# Minibinder design against an Amycolatopsis CdiI immunity protein

The target was the CdiI immunity protein domain-containing protein from Amycolatopsis.

Target sequence: MEDYQRYKLGYFREALTRLTWPAERQQAWLREIGIPYAADELAMEFDDFYADLGRSTGLGEATPALAELDGVLDRMSGEVNAHLWDAEALVTEPDWQRVRDLATAALGVLPDHGR

Starting binder: HNFIPIRKKEAGNPRAKGEPIAIPLSETPEGKRKVLAIDITNDEELEEFLEEFSEEDRERIAEKARELLEEIEEIEDEEEASRYNVRITKYRDD

Modelled complex:
């Protein structure tokens, strides 16, 4: 249980870190993992444990920034916004810069492992 | 120590609003890192993916991944079913 909780926190911290990267680094990472054409994995890593961590250990001072980040990703979703999820959108779309700013703010105050 | 997350993925949906099922790995040394996110659509692709895992880890991963594949196969509308796959992380030694 504690080992799994530590894993989830580490995974989530890595997800946030990738969301803070400059667009070109995010694109390079997507190529490294074999999905070079779509940004989806950046959001999916956030989604994997966001709700669970909030429910179980809580997200402390990071809660407001993370809730806003989740809201931005929600507003970016849907068929009319499909173009926002092309890998090139990471470079061109202001929504992705807002995501970076929110991820940076959240990461700076994210609880340091619920030991 | 290390876990491998397994989740259903819907094509065209960038959000995965559900906790993945994370399977503990028995033989993963510290320092392994995620190197490939793989979308699995059938048993043949799953078996190819599993070739790099120990027998013990392979069995646990396969059990859960097949459960998800069966859920997808149970979707009555074949067009809808084709929009889903099982996404798994592949790890590599540094």

All structures and binding effects here are computed estimates, presumably sensible but never measured.

## The target's tyrosines and acidic helices

Step 1 was F3L/A22L. Binder Phe3 lay against target Tyr4 and Tyr7, and binder Ala22 against Tyr4. The pair was predicted to boost binding and became the working design. Leu3 added contacts with target Lys8 and Tyr11, while Leu22 reached Lys8 and Phe49. Fuller coverage of this aromatic patch probably helped, though neither swap was tried alone.

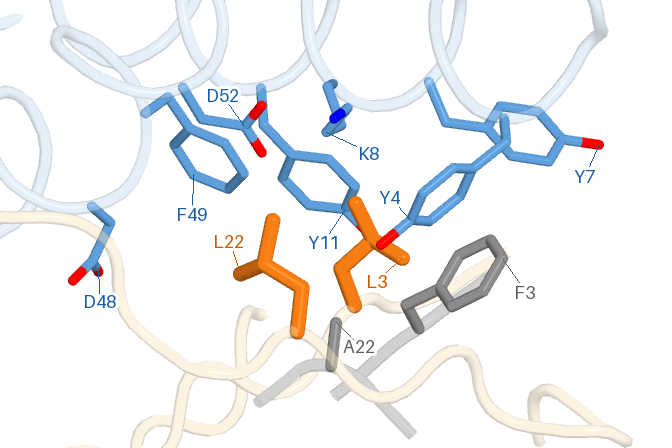
F3L/A22L near target Tyr4, Tyr7, Lys8, Tyr11 and Phe49, with old side chains gray, new ones orange and target residues blue. These views use one predicted model apiece and draw its polar contacts as dashes; the discussion ignores those that don't recur across predictions.

Step 2, R15I/L22Y/Y91K, changed Leu22 along with Arg15, which formed salt bridges to target Asp47, Asp70 and Asp74, and Tyr91, which rested on target Tyr11, Glu45 and Phe49. A large predicted loss followed. No reliable binding arrangement emerged, perhaps partly because isoleucine cannot pair with aspartates.

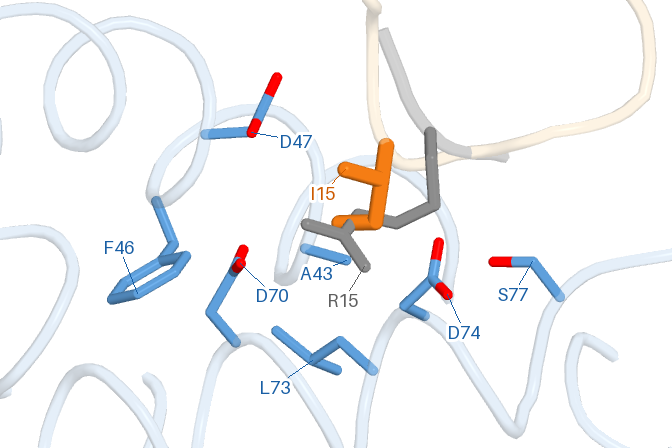
R15I near target Asp47, Asp70, Leu73 and Asp74.

Step 3 tried L3E/K17Y/T89D. Leu3 sat among the target's tyrosines, Lys17 paired with target Asp70 and Asp74, and Thr89 grazed target Glu41 and Asp48. This was expected to reduce affinity sharply. The binder shifted, Glu3 only brushed Tyr7, Tyr17 found no stable partner, and Asp89 lay near the like-charged Glu41. Extra negative charge probably suited this acidic target poorly.

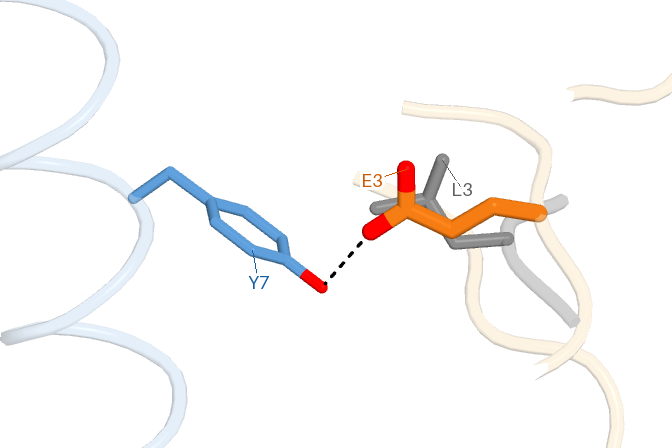
L3E beside target Tyr7, with the old binder overlaid on the new pose.

In step 4, N13I/R15K/Y91W replaced Asn13, which skimmed target Asp40 and Met44, plus the aspartate-bound Arg15 and Tyr91 on the aromatic patch. The set was predicted to be highly damaging. Placement became uncertain, leaving no contacts to explain why, even though both positive charge and an aromatic ring had been kept.

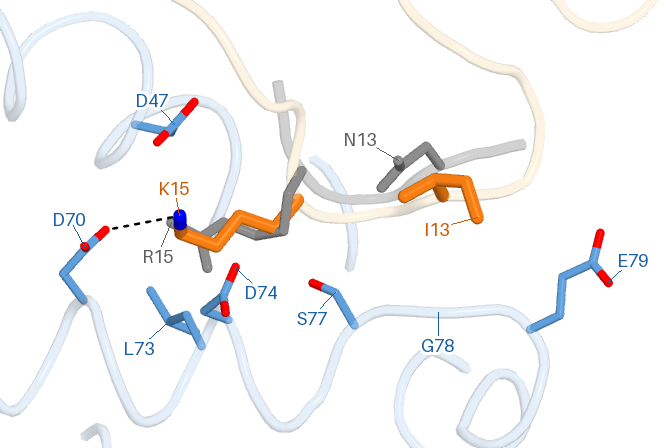
R15K and N13I near target Asp47, Asp70, Asp74 and Gly78.

Step 5 combined N13V/E19Y/T89Y. Asn13 and Thr89 had only marginal contacts, while Glu19 lay near target Asp52 and paired with target Arg55. Predicted binding fell steeply. The model could not settle on a complex; the missing salt bridge or the added bulk might have contributed.

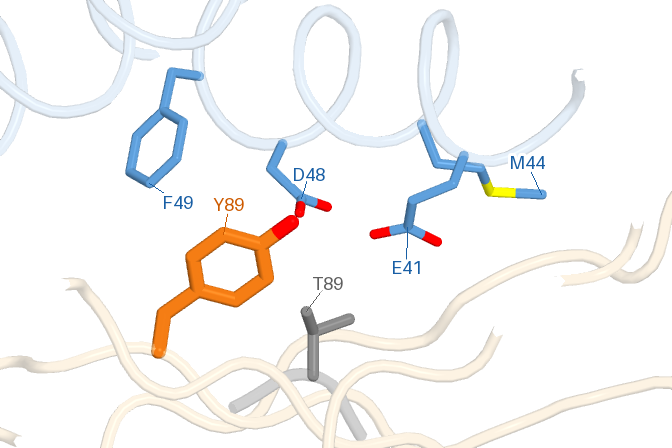
T89Y overlaid on the earlier pose, near target Glu41, Met44, Asp48 and Phe49.

## The binder's loop and neighboring strands

Step 6 was P14V/R87Q. Pro14 rested against target Asp40 and Trp85, and Arg87 paired with target Glu41 while lying on Met44. The swaps were predicted to diminish binding greatly. With no dependable pose, a looser loop and the lost charge were only plausible causes.

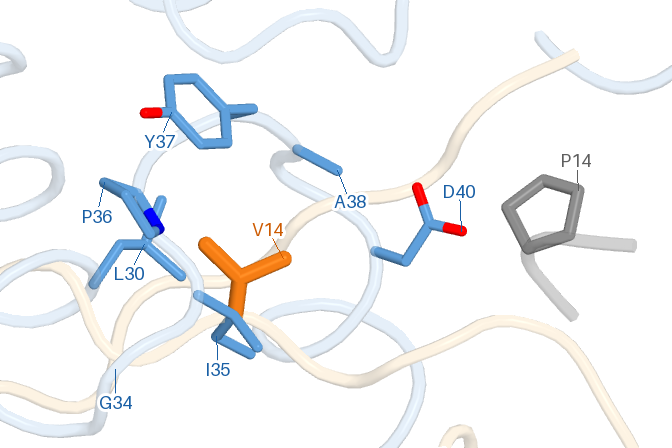
P14V overlaid on the earlier pose, near target Ile35, Tyr37 and Asp40.

Step 7, L3F/K9F/R15K, altered Leu3 on the target's tyrosines, Lys9 on target Met44 and Arg15 among the target's aspartates. The result was a predicted loss. Phe3 matched leucine's contacts and Phe9 added target Asp40, but Lys15 lost its salt bridge to Asp74, and Lys17 lost its own bridges too. Lysine probably engages several carboxylates less readily than arginine's broad guanidinium group does.

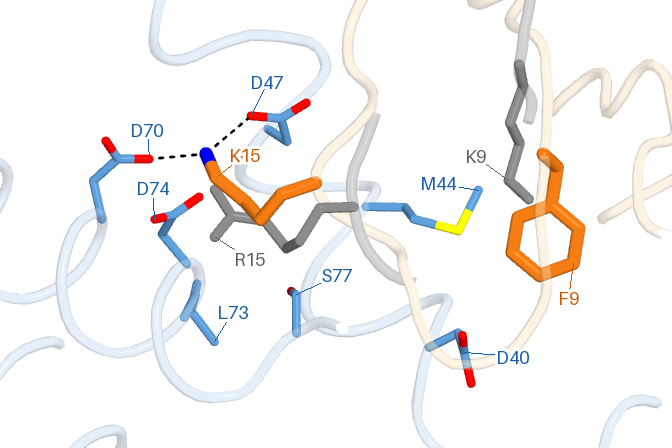
R15K and K9F near target Asp40, Met44, Asp47, Asp70 and Asp74.

P14E/R87E, step 8, again replaced Pro14, beside target Asp40 and Trp85, and Arg87, the partner of target Glu41. Affinity was expected to drop substantially. The binder had no well-defined position, consistent with repulsion between the new glutamates and the target's acids.

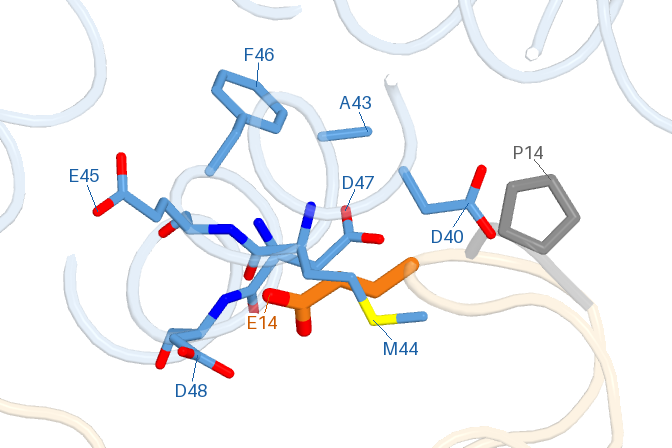
P14E overlaid on the earlier pose, near target Asp40, Met44 and Asp47.

Step 9 introduced K17F/P20A, where Lys17 paired with target Asp70 and Asp74 and Pro20 touched target Asp48. This was predicted to be very damaging. No trustworthy complex formed, possibly because the loop gave up both a positive charge and a stiffening proline.

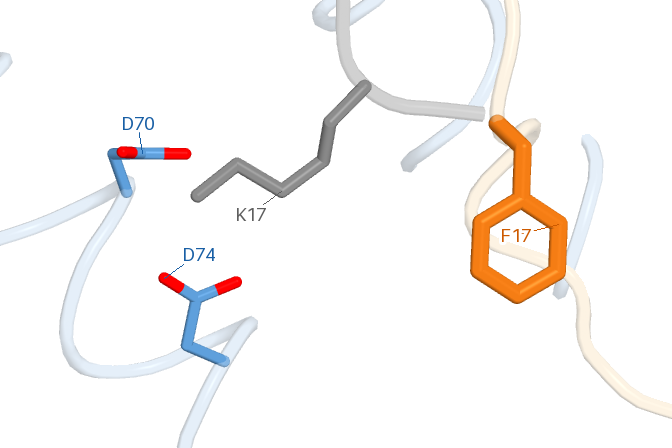
K17F overlaid on the earlier pose, near target Asp70 and Asp74.

Step 10 made L3I/E19K, changing Leu3 on the aromatic patch and Glu19 beside target Asp52 and Arg55. A large loss was predicted. The pose was too uncertain to explain it, although lysine could repel Arg55 and isoleucine's branching could alter the fit.

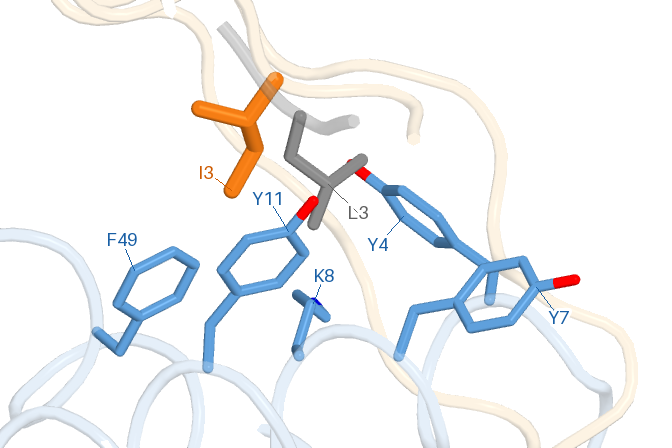
L3I overlaid on the earlier pose, near target Tyr4, Tyr7, Tyr11 and Phe49.

Step 11 was A11K/N13Q. Ala11 had no persistent partner, and Asn13 just reached target Asp40 and Met44. The pair was expected to enhance affinity and joined the working design. Lys11 made no lasting contact, and Gln13 only grazed target Asp40 and Gly78. Arg15 gained a hydrogen bond to the backbone of target Asp70, while Lys17 lost its bridge to that residue. These contacts explained little; overall charge or loop shape may have mattered.

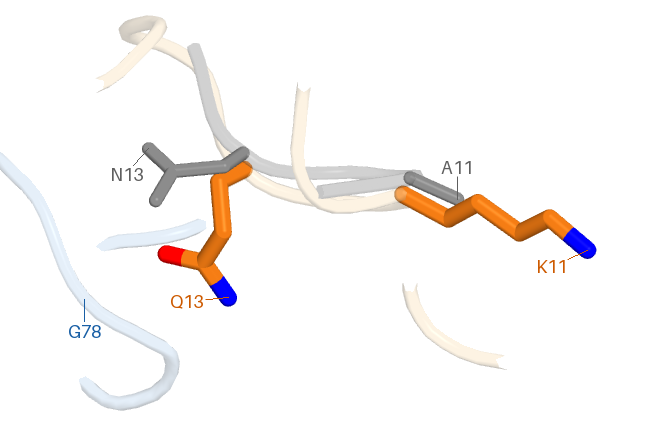
N13Q and A11K near target Gly78.

## The binder's first strand and its surroundings

Step 12 made the single swap P5V, where proline touched target Asp48. It was predicted to be advantageous and was carried forward. Val5 kept that contact, Lys17 regained target Asp70, and binder Leu22 and Pro24 reached target Asp52 and Tyr4, respectively, though some contacts elsewhere disappeared. Removing proline may have relaxed the strand, since valine suits that conformation and restores a backbone NH.

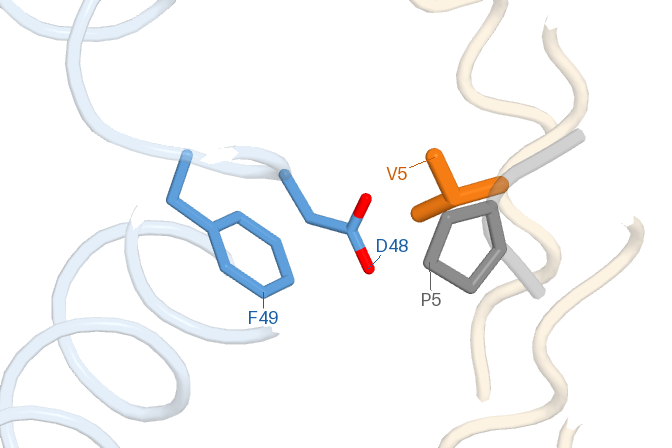
P5V near target Asp48 and Phe49.

In step 13, K9R/R15K changed Lys9 on target Met44 and Arg15 at the aspartate cluster. The exchange was predicted to diminish binding. Arg9 gained a salt bridge to target Asp48, but Lys15 bridged only to Asp70, and Lys17 again lost its bridges. The resemblance to step 7 suggested that lysine at position 15 was the liability.

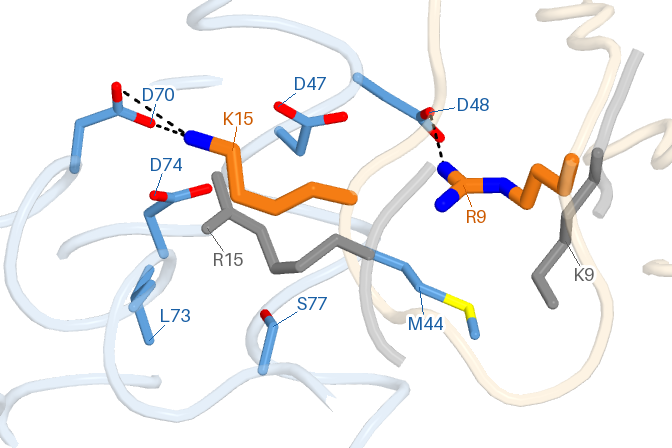
R15K and K9R near target Met44, Asp47, Asp48, Asp70 and Asp74.

Step 14 tried H1I/L3Q. His1 touched target Tyr7 and made a backbone hydrogen bond to Tyr11, while Leu3 contacted target Tyr4, Lys8, Tyr11 and Phe49. The predicted loss was severe. Ile1 preserved histidine's contacts, but Gln3 no longer reached Tyr4 or Lys8, and binder Leu22 and Asp93 lost hydrogen bonds. A polar side chain probably fitted this aromatic patch less well.

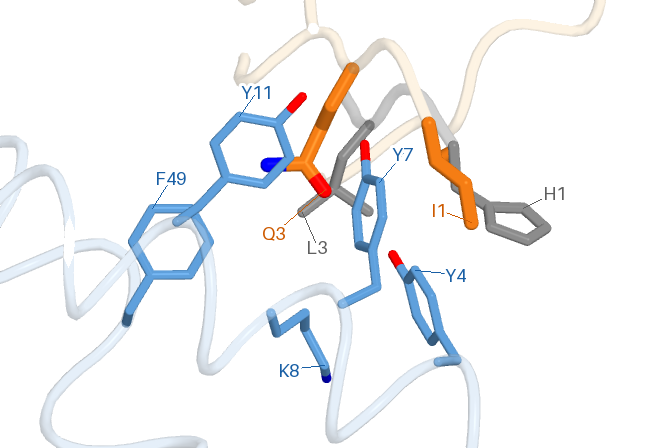
L3Q and H1I near target Tyr4, Tyr7, Lys8, Tyr11 and Phe49.

Step 15 was P14Y/A16P/R87Y. Pro14 touched target Asp40 and Trp85, Ala16's backbone hydrogen-bonded to target Asp47, and Arg87 paired with target Glu41. This was expected to reduce affinity. Tyr14 added target Ala82, but Pro16, which has no backbone NH, lost the bond to Asp47. Tyr87 exchanged the salt bridge for a hydrogen bond, and Arg15 lost its bridge to target Asp74. Weaker polar anchoring likely outweighed the added packing.

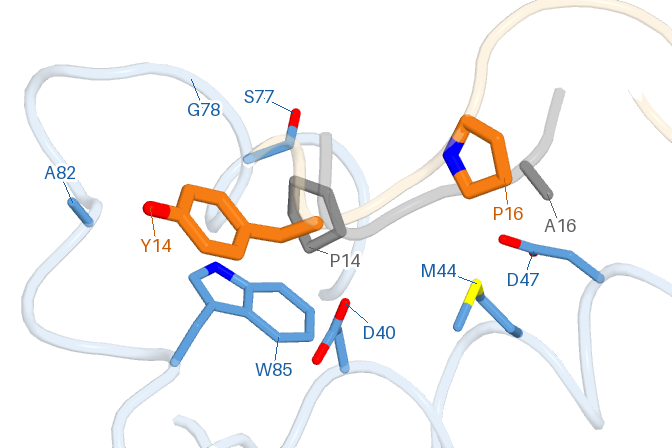
P14Y and A16P near target Asp40, Met44, Asp47, Ala82 and Trp85.

## The acidic face around target Met44

Step 16 combined V5R/K9R/T89H. Val5 touched target Asp48, Lys9 lay on target Met44, and Thr89 had only a glancing contact with Asp48. The set brought a predicted gain and became the working design. In a shifted pose, Arg5 formed salt bridges to target Glu41 and Asp48, Arg9 paired with target Asp40, and both lay against Met44. His89 hydrogen-bonded to Glu41 and touched target Trp29 and Glu45. Better charge matching probably helped, though no swap could be credited individually.

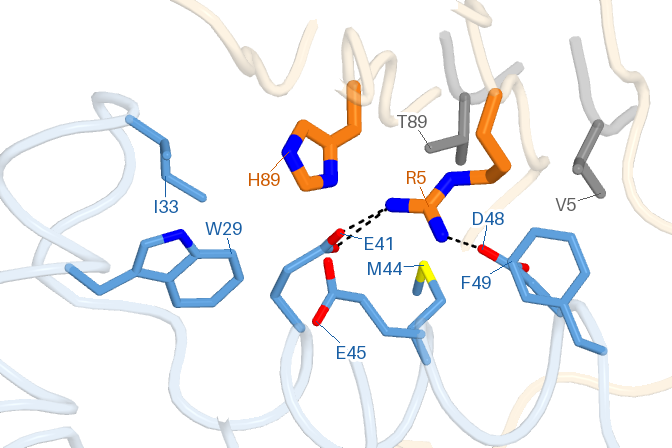
V5R and T89H near target Trp29, Glu41, Met44, Glu45 and Asp48.

Step 17, N2F/R7M/R15E, replaced Asn2, which brushed target Tyr11, Arg7, which lay on target Met44 and paired with Asp48, and Arg15 at the aspartate cluster. Binding was predicted to diminish drastically. No credible pose remained, plausibly because two positive charges were removed and a glutamate was put where arginine had faced aspartates.

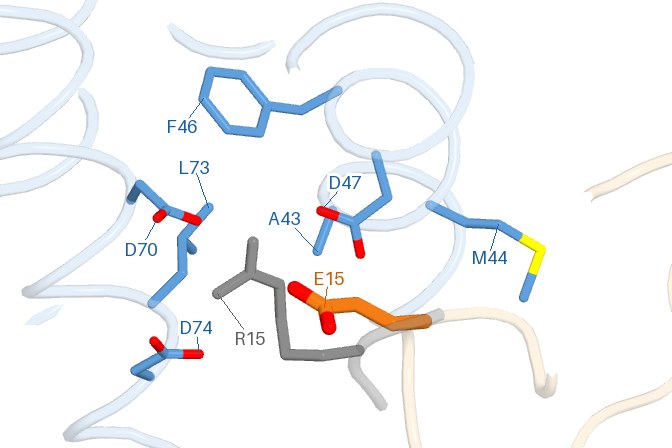
R15E overlaid on the earlier pose, near target Asp47, Asp70 and Asp74.

## What the target wants

The best design came from step 16 and carried F3L/P5R/K9R/A11K/N13Q/A22L/T89H relative to the start. It was predicted to bind far better than the starting binder, with a confidently modelled interface.

Final binder: HNLIRIRKREKGQPRAKGEPILIPLSETPEGKRKVLAIDITNDEELEEFLEEFSEEDRERIAEKARELLEEIEEIEDEEEASRYNVRIHKYRDD

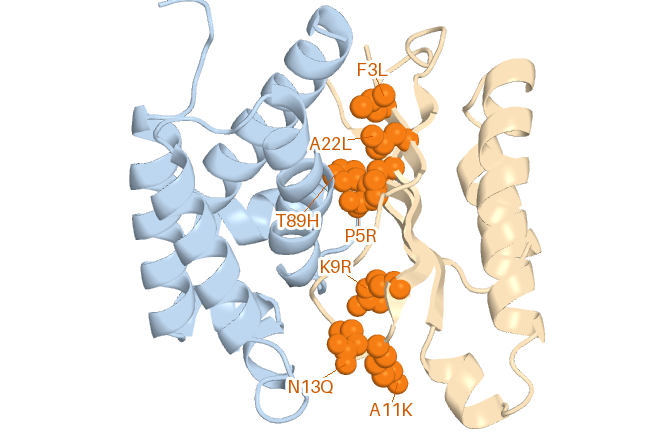
The final complex, with the target pale blue, the binder pale orange and side chains that differ from the start as orange spheres.

Above all, the predictions favored positive charge against the target's acidic helices. Binder arginines at 5, 7, 9 and 87 lay against target Met44 and paired with the surrounding Asp40, Glu41 and Asp48, while His89 added a hydrogen bond to Glu41. Binder Arg15 bridged target Asp47, Asp70 and Asp74. Every variant replacing it fared worse, even with lysine, although each also carried other swaps.

At the target's aromatic patch, the predictions favored the leucines introduced together at 3 and 22, along with the original Tyr91. In the binder's loop, they favored keeping Pro14 against target Trp85, a free backbone NH at 16 for target Asp47, and Glu19 opposite target Arg55. Binder Leu36 and Ala37 also made backbone hydrogen bonds with target Ile33, but were never varied.

The swaps to avoid, judging mostly from combined changes, were acids at binder positions 14, 15, 87 or 89, polar side chains at 3, aromatics in place of Lys17, and proline at 5 or 16.